Designing a nanobody against the plasmid stabilization protein ParE

The target was plasmid stabilization system protein ParE, from Bacillota: MEYKIRFTPIAQGDMDDVWDEVFEASKNKEKTKNYVQEFIKEIIKKKEFPKSGIKIEYDGVFTGIYSVNYKAYKAFYRINEEYVEVLRILHSKQDYMKFIFSDEK

The starting nanobody, numbered sequentially along its chain, was: EVQLVESGGGLVQPGGSLRLSCTASGMIGVIYKMGWYRQAPGNQRELAATINRGRETEYADSVKGRFTISRDKNTVYLQMNSLKPEDTAVYYCHLKTWGDLDDDSPYWGQGTQVTVSS

Predicted structure:
Amino acid sequence: MEYKIRFTPIAQGDMDDVWDEVFEASKNKEKTKNYVQEFIKEIIKKKEFPKSGIKIEYDGVFTGIYSVNYKAYKAFYRINEEYVEVLRILHSKQDYMKFIFSDEK
Amino acid sequence: EVQLVESGGGLVQPGGSLRLSCTASGMIGVIYKMGWYRQAPGNQRELAATINRGRETEYADSVKGRFTISRDKNTVYLQMNSLKPEDTAVYYCHLKTWGDLDDDSPYWGQGTQVTVSS
Repeated sequence: MEYKIRFTPIAQGDMDDVWDEVFEASKNKEKTKNYVQEFIKEIIKKKEFPKSGIKIEYDGVFTGIYSVNYKAYKAFYRINEEYVEVLRILHSKQDYMKFIFSDEK
Repeated sequence: EVQLVESGGGLVQPGGSLRLSCTASGMIGVIYKMGWYRQAPGNQRELAATINRGRETEYADSVKGRFTISRDKNTVYLQMNSLKPEDTAVYYCHLKTWGDLDDDSPYWGQGTQVTVSS
């Protein structure tokens, strides 16, 4: 069984931020392209076994949100019947609990 | 489902300007390219402008220097300056995503008419 991978509009913008941050650090378009492509490949791998991601817990309780990591970044997603829905992409140093439990949709 | 919502077309005099916008709504895969193609009556649909995630742009030779494409998240904009009668066409919003089964199965808008006439 294979899920479809879908991104929220906010997650689309988060990926643009990843691009910009990696380019700012590397000053190299080709390295940035490869970095982002490899990150996307890691996310897409969740089509087959989406529950293999890292479970996100709050006070020891599973939030229903998983993550997949690539180098300095994390992609946060939830699993619906047909979709792996990518909600946010954040730098590992960010306080992702603040963003995950945000009232913003 | 996925919808491409276009706006900004219309009638303008030669030398005028228009700004097209297109917002992708709904649950889609990760966007890697957005843009516009255009089709004048009796012609094939042709590229006008595209922009990828790295903000690399491609323009038809006929619009270079006059059109500027930009993108913000799920929305793509086409600023059309110094419009000429030969720019008259239906402009179709276009996007492609990564990781879909049909990697060249783009999404198309319904088109917005741009008419440049005295």

All structures and outcomes here were computed predictions, and none was measured in a laboratory.

The first mutant changed the binder's glycine 54 to arginine, in CDR2, and aspartate 100 to serine, in CDR3. It ranked far worse than the start. Gly54 had grazed the target's Trp19, while Asp100 had no consistent partner. The mutant had no reliable pose, and the effects of the two changes could not be separated.

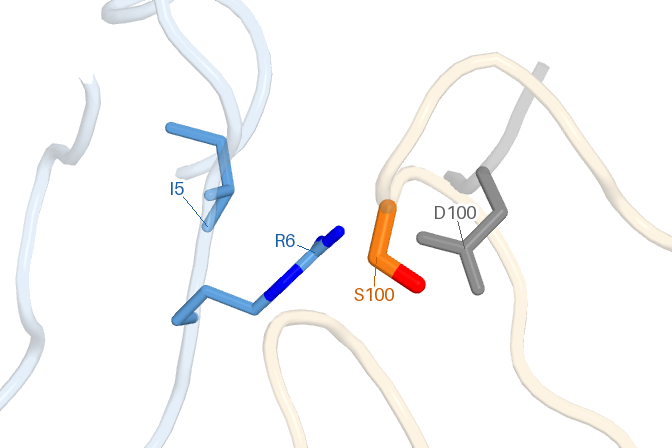
Aspartate 100 to serine is overlaid on the earlier pose near Ile5 and Arg6, with the old side chain gray, the new one orange and target residues blue. The close-ups each come from a single predicted structure, whose polar contacts are dashed; the text goes by what most predictions agree on, which may be fewer bonds.

Next came isoleucine 28 to valine and isoleucine 31 to alanine, both in CDR1, with glycine 54 to aspartate. Predicted binding was weaker. Ile28 had formed a backbone-to-backbone hydrogen bond with Phe7 on a target strand, and Ile31 had rested against the target's Gln12, hydrogen bonding to it through the backbone. The mutant's placement was too uncertain to show what became of these contacts.

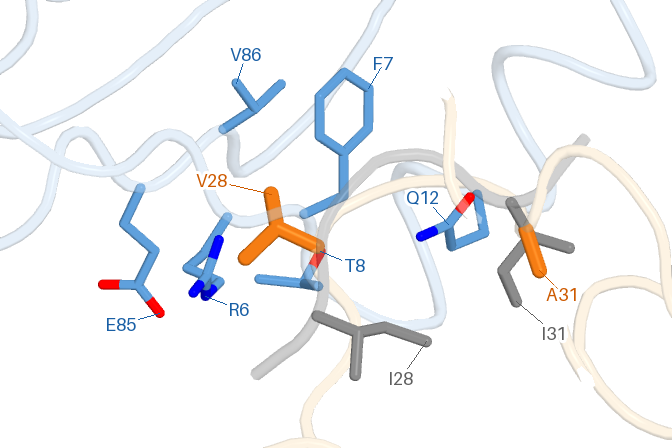
Isoleucine 28 to valine and isoleucine 31 to alanine are overlaid on the earlier pose near the target's Arg6, Phe7 and Gln12.

Glycine 54 to arginine, made alone, ranked lower than the start. This change was enough to leave the pose uncertain. A long, charged side chain may have been hard to accommodate beside the target's Trp19, or the loop may have needed glycine's flexibility.

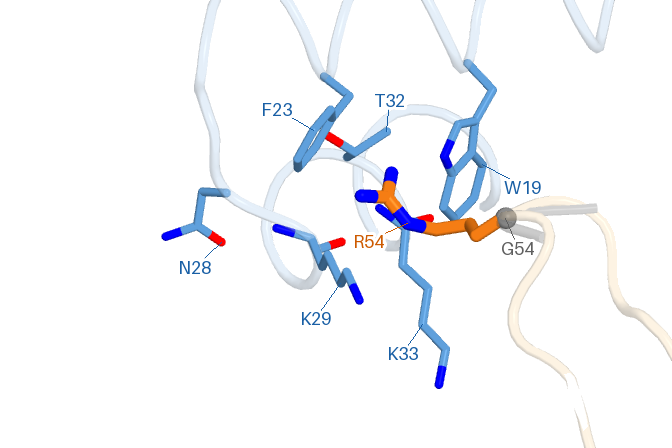
Glycine 54 to arginine is overlaid on the earlier pose near the target's Trp19, Phe23 and Lys29.

Combining isoleucine 28 to proline, glycine 29 to leucine and arginine 55 to phenylalanine greatly reduced predicted binding. No dependable pose emerged. Proline lacks the amide hydrogen often needed for backbone pairing, and leucine added bulk where Gly29 had hydrogen bonded to the target's Gln12. Phenylalanine could not replace the salt bridge from Arg55, in CDR2, to the target's Asp20. Any of these might have mattered.

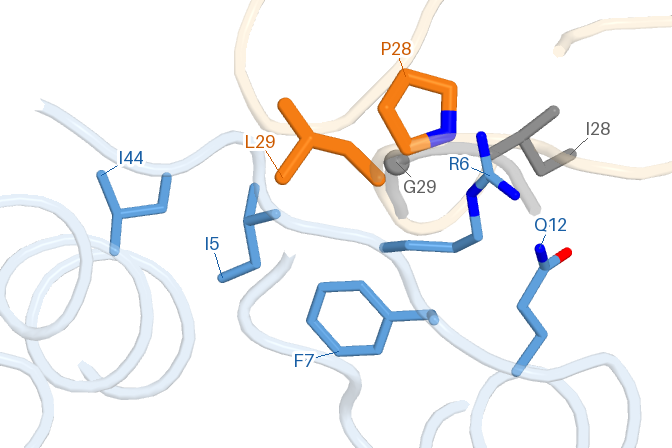
Glycine 29 to leucine and isoleucine 28 to proline appear with the target's Arg6, Phe7 and Gln12.

A mutant with isoleucine 31 to methionine, glycine 54 to alanine and arginine 55 to glutamine ranked worse. Ala54 packed against the target's Trp19, but Met31 lost hold of its Gln12, and neutral Gln55 gave up the salt bridge to its Asp20. The losses plausibly outweighed the added packing.

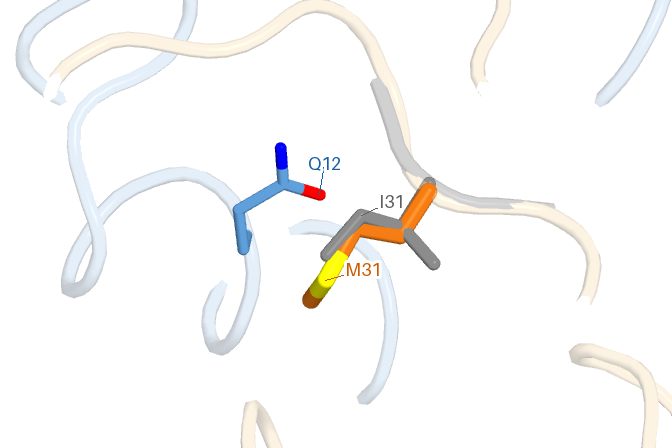
Isoleucine 31 to methionine is shown beside the target's Gln12.

Glycine 99 to phenylalanine, in CDR3, left predicted binding essentially unchanged. Glycine had only brushed the target's Ile44 and Lys47, whereas the ring lay against its hydrophobic Ile5, Ile40 and Ile44. Meanwhile, the binder's Arg53 lost its contacts with the target's Gln12 backbone and Met15, perhaps offsetting the gain. The start remained the running best.

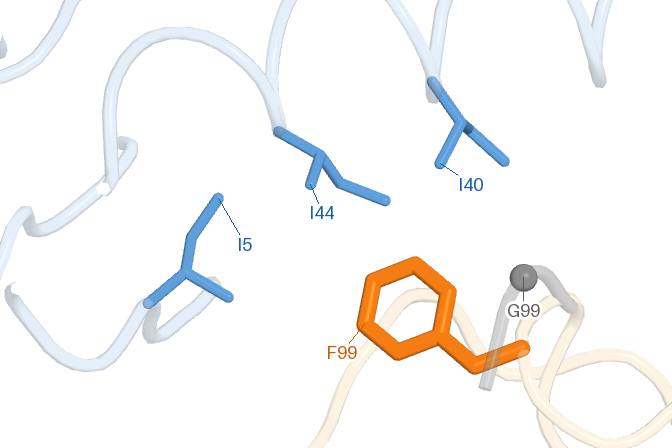
Glycine 99 to phenylalanine appears with the target's Ile5, Ile40 and Ile44, the old binder overlaid on the new pose.

Aspartate 103 to glutamate, also in CDR3, was computed to be favorable and became the running best. Neither side chain touched the target consistently. Over in CDR1, Gly26 gained a backbone hydrogen bond to the target's Arg6, and Met27 gained packing on its Lys4 and Tyr83. The contacts did not explain how the distant change helped.

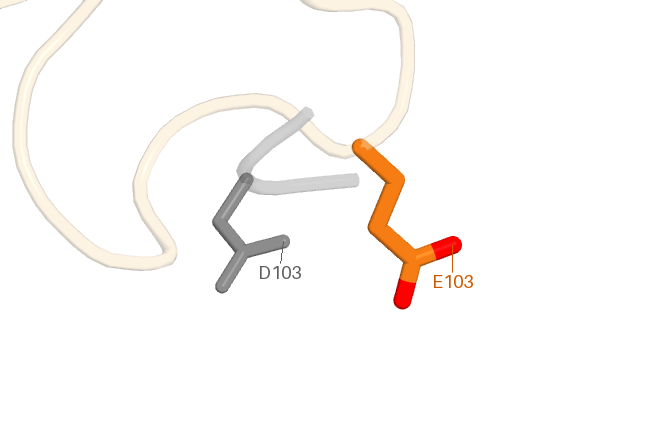
Aspartate 103 to glutamate is shown with the old binder overlaid on the new pose and no target residue close enough to draw.

With arginine 53 to asparagine, in CDR2, the design ranked about level with the running best, which stayed in place. Arginine had hydrogen bonded to the target's Gln12, packed on its Met15 and Trp19, and formed a salt bridge with its Asp16. Asparagine kept only the Trp19 contact. That elaborate network was apparently dispensable, perhaps because polar contacts must repay the cost of shedding water.

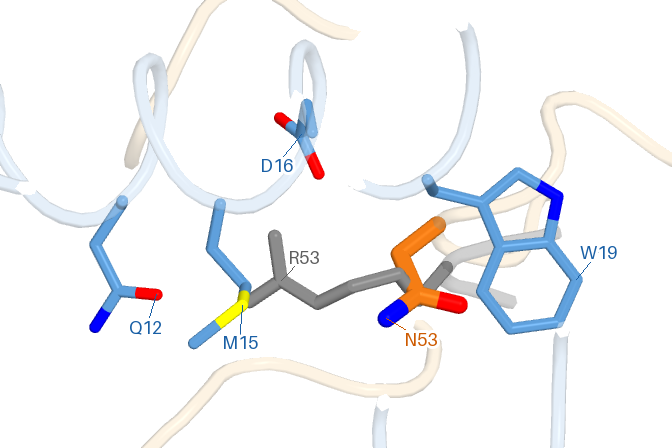
Arginine 53 to asparagine appears with the target's Gln12, Met15, Asp16 and Trp19.

Changing valine 30 to glycine, in CDR1, weakened predicted binding. Valine had sat against the target's Phe7 and Ile40. Without that side chain the binder took a different pose, in which the Gly30 backbone hydrogen bonded to the target's Asp16. Nonpolar packing here probably helped to hold the loop in position.

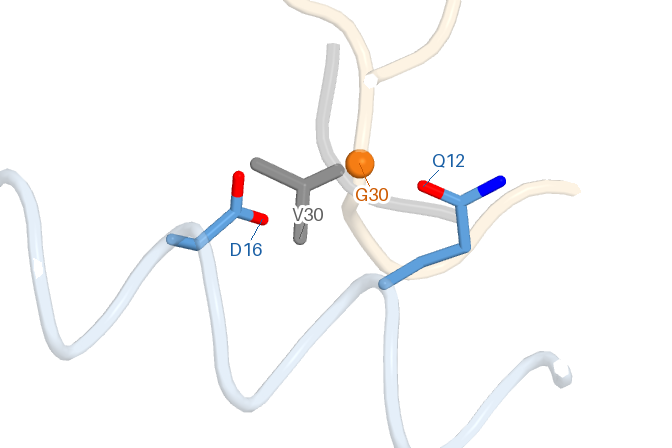
Valine 30 to glycine appears near the target's Gln12 and Asp16, the old binder overlaid on the new pose.

Isoleucine 28 to tyrosine ranked far lower. The ring packed on the target's Lys4, Arg6 and Tyr83, but the backbone bond to its Phe7 disappeared. The binder's Gly26 and Met27 also lost their hold on Arg6. The bulky side chain seemed to take over its neighbors' surface at the expense of backbone pairing.

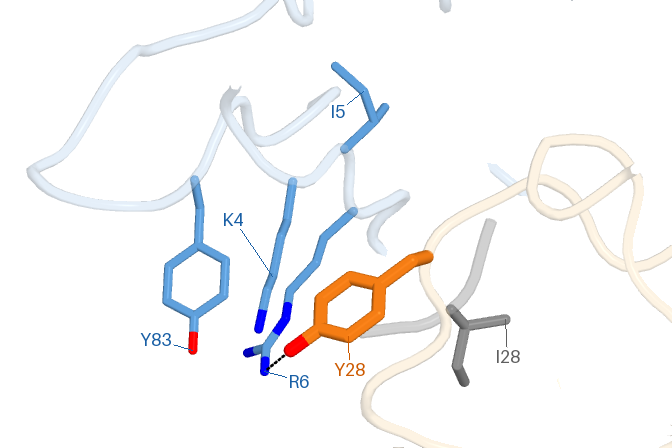
Isoleucine 28 to tyrosine appears with the target's Lys4, Arg6 and Tyr83, the old binder overlaid on the new pose.

For arginine 53 to tyrosine with leucine 101 to phenylalanine, predicted binding was reduced. Of arginine's target partners, Tyr53 retained only Trp19. In CDR3, Leu101 had packed on the target's Ile44, while Phe101 merely skimmed its Lys47. Since asparagine had shed the same contacts at position 53 harmlessly, the phenylalanine was a plausible but unproven cause.

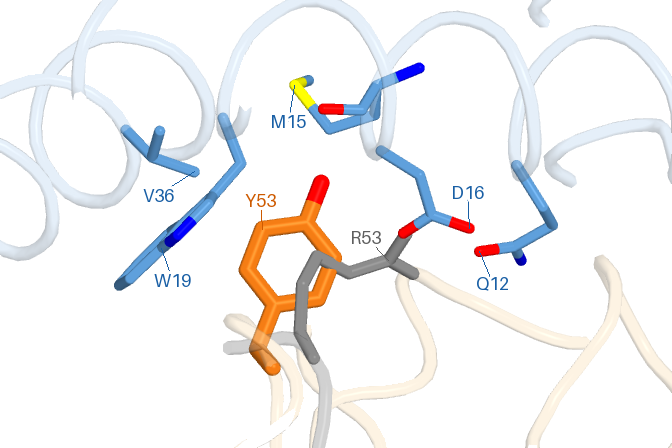
Arginine 53 to tyrosine is shown with the target's Gln12, Met15, Asp16 and Trp19.

Methionine 27 to glutamine, valine 30 to tryptophan and glycine 54 to threonine were together computed to be strongly unfavorable. The binder had no convincing pose. Met27 had lain across the target's Lys4, Arg6 and Tyr83, where polar glutamine might pack less well. Tryptophan may have overfilled valine's place by the target's Phe7 and Ile40, and threonine may have constrained CDR2.

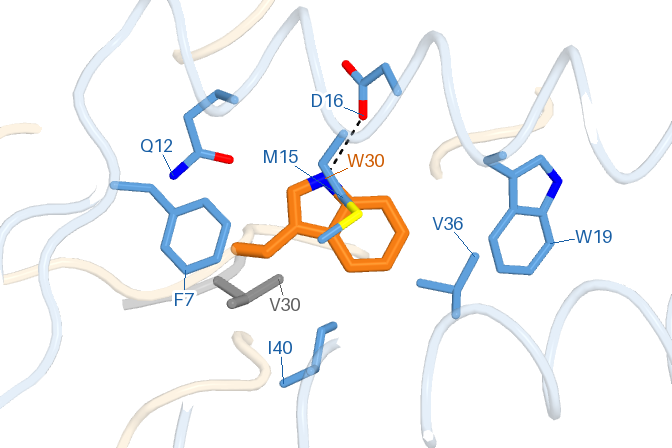
Valine 30 to tryptophan appears among the target's Phe7, Met15, Trp19 and Ile40.

The next mutant carried isoleucine 28 to threonine, arginine 53 to tyrosine and glycine 99 to glutamate. It ranked higher, and all three changes were kept. Thr28 only grazed the target's Ile5 and Phe7, and the backbone bond to Phe7 passed to the binder's Met27, which left the target's Lys4 and Arg6. Tyr53 lay on the target's Trp19, Glu99 gained packing on its Ile40 and Ile44, and Val30 reached its Met15. CDR1 appeared to have shifted along the strand, though no single change could be credited.

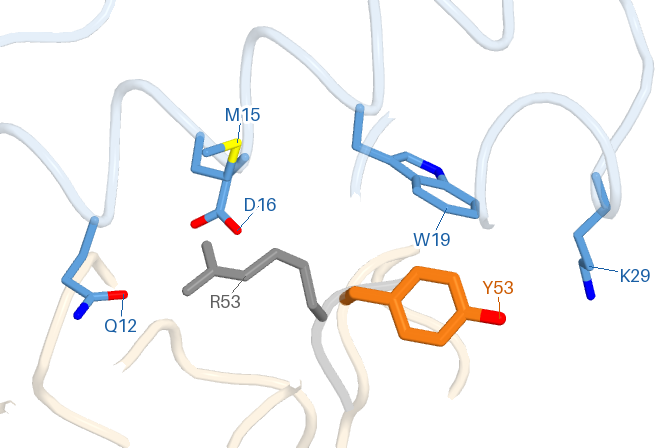
Arginine 53 to tyrosine appears with the target's Gln12, Asp16, Trp19 and Lys29.

Aspartate 104 to serine made no real difference to the ranking and was not kept. Neither residue at this CDR3 position had a lasting target contact, so the charge probably mattered little.

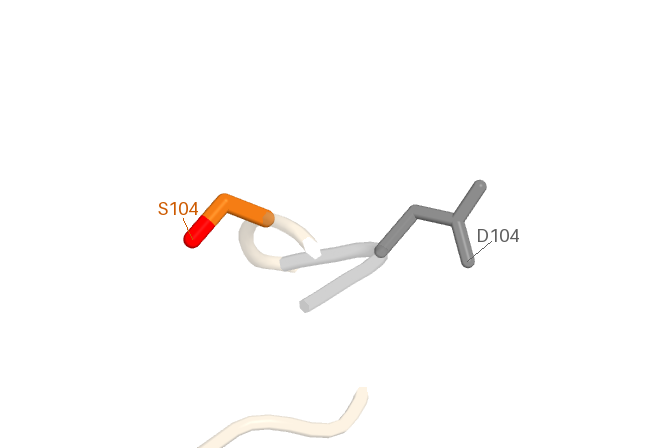
Aspartate 104 to serine is shown with no target residue near enough to draw.

With valine 30 to proline and leucine 101 to proline, predicted binding was stronger, giving a new running best. Pro30 preserved valine's packing on the target's Phe7, Met15 and Ile40, while Pro101 gave up a faint touch on its Gln37. The binder's Tyr32 and Tyr53 engaged the target's Lys33, and Arg55 gained a salt bridge to its Asp16, although Gly29 lost its bond to the target's Gln12. Proline restricts the backbone, so either change may have steadied a useful loop shape.

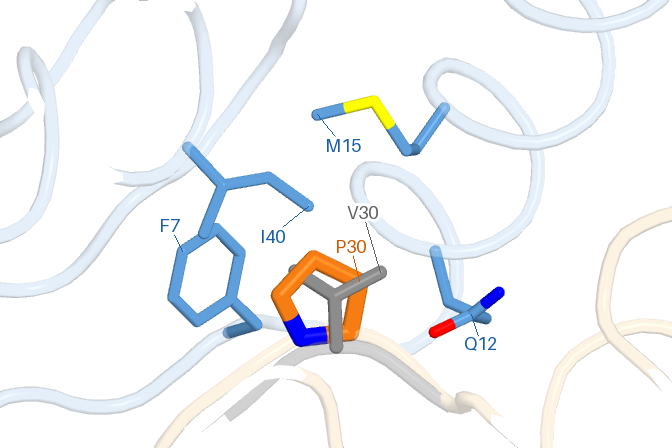
Valine 30 to proline is shown against the target's Phe7, Met15 and Ile40.

Glycine 26 to glutamine improved predicted binding and was carried forward. Glycine had scarcely reached the target's Arg6, but glutamine packed against it, and the neighboring Met27 gained contact with the target's Gln12. The longer side chain probably extended CDR1's hold along the strand.

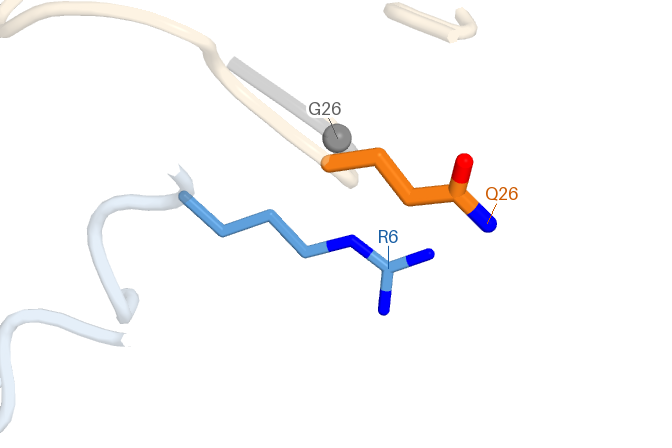
Glycine 26 to glutamine appears beside the target's Arg6.

Glycine 54 to leucine, glutamate 56 to valine and glutamate 99 to tyrosine gave a mutant that ranked worse. Leu54 packed on the target's Trp19, Phe23 and Thr32, and Tyr99 on its Ile44. However, Val56 in CDR2 could not keep glutamate's salt bridge to the target's Lys29. The binder's Tyr32 also lost the target's Lys33, and Arg55 lost its bridge to the target's Asp16. Extra hydrophobic contact apparently did not compensate.

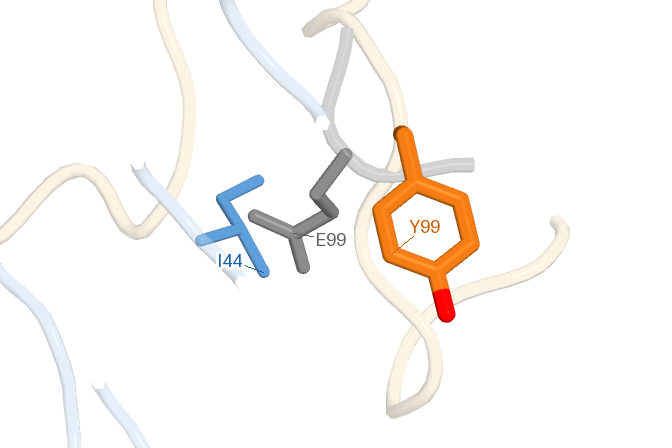
Glutamate 99 to tyrosine is shown beside the target's Ile44.

After tyrosine 53 to lysine and arginine 55 to tyrosine, predicted binding was much weaker. Lys53 still touched the target's Trp19 but no longer its like-charged Lys33. Tyr55 hydrogen bonded to the target's Asp16, in place of arginine's salt bridges to both Asp16 and Asp20. Losing the positive charge facing these acids was a likely cost, though it was not tested alone.

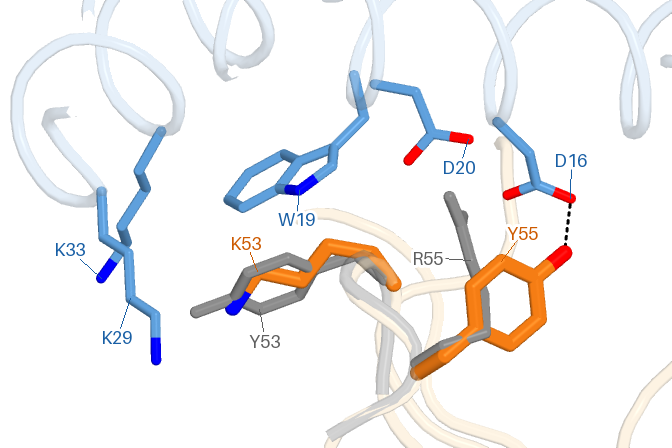
Tyrosine 53 to lysine and arginine 55 to tyrosine appear with the target's Asp16, Trp19, Asp20 and Lys33.

Tyrosine 32 to histidine, in CDR1, with tyrosine 53 to proline was computed to be unfavorable. The shorter His32 lost both the hydrogen bond and the packing with the target's Lys33. Pro53 kept contact with the target's Trp19 but also let go of Lys33, suggesting that the tyrosines' reach toward this lysine was useful.

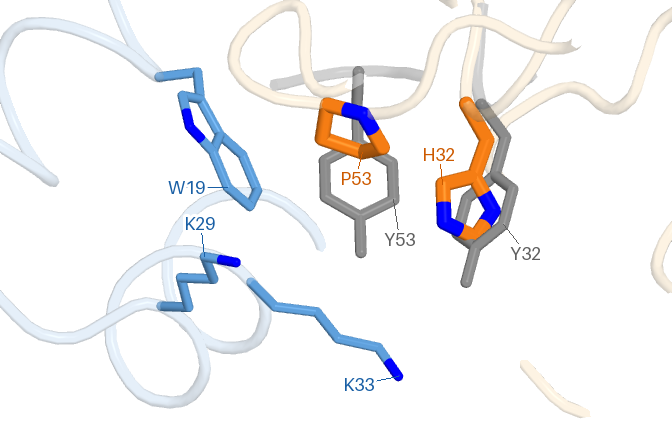
Tyrosine 53 to proline and tyrosine 32 to histidine appear with the target's Trp19, Lys29 and Lys33.

The overall best was the mutant that added Gln26, retaining Thr28, Pro30, Tyr53, Glu99, Pro101 and Glu103 from earlier steps. It ranked far better than the start and had a confidently predicted interface.

Its sequence was: EVQLVESGGGLVQPGGSLRLSCTASQMTGPIYKMGWYRQAPGNQRELAATINYGRETEYADSVKGRFTISRDKNTVYLQMNSLKPEDTAVYYCHLKTWEDPDEDSPYWGQGTQVTVSS

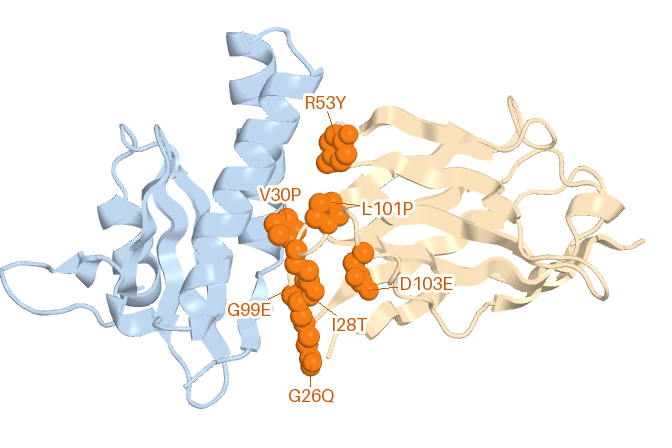
The final complex has the target in pale blue, the binder in pale orange and the side chains that differ from the start as orange spheres.

Against ParE, the predictions favored a CDR1 whose backbone paired with the target's Phe7, finally through Met27, with Gln26 lying on the target's Arg6 and Ile31 on its Gln12. Position 30 suited a compact nonpolar residue against the target's Phe7, Met15 and Ile40. Along the target's helices, the preferred design placed Tyr32 at Lys33, Tyr53 at Trp19 and Lys33, and Trp98, which was never varied, across Lys33, Val36, Gln37 and Ile40. It also matched charges, with the binder's Arg55 and framework Arg71 facing the target's acidic Asp16 and Asp20 patch, and Glu56 facing its Lys29.

The predictions disfavored tyrosine at binder position 28, glycine at 30 and arginine at 54. Every other mutant that replaced Gly54, Ile31 or Arg55 also ranked lower, although those changes always came with others. Added hydrophobic packing brought no predicted gain when it came at the expense of backbone pairing or salt bridges.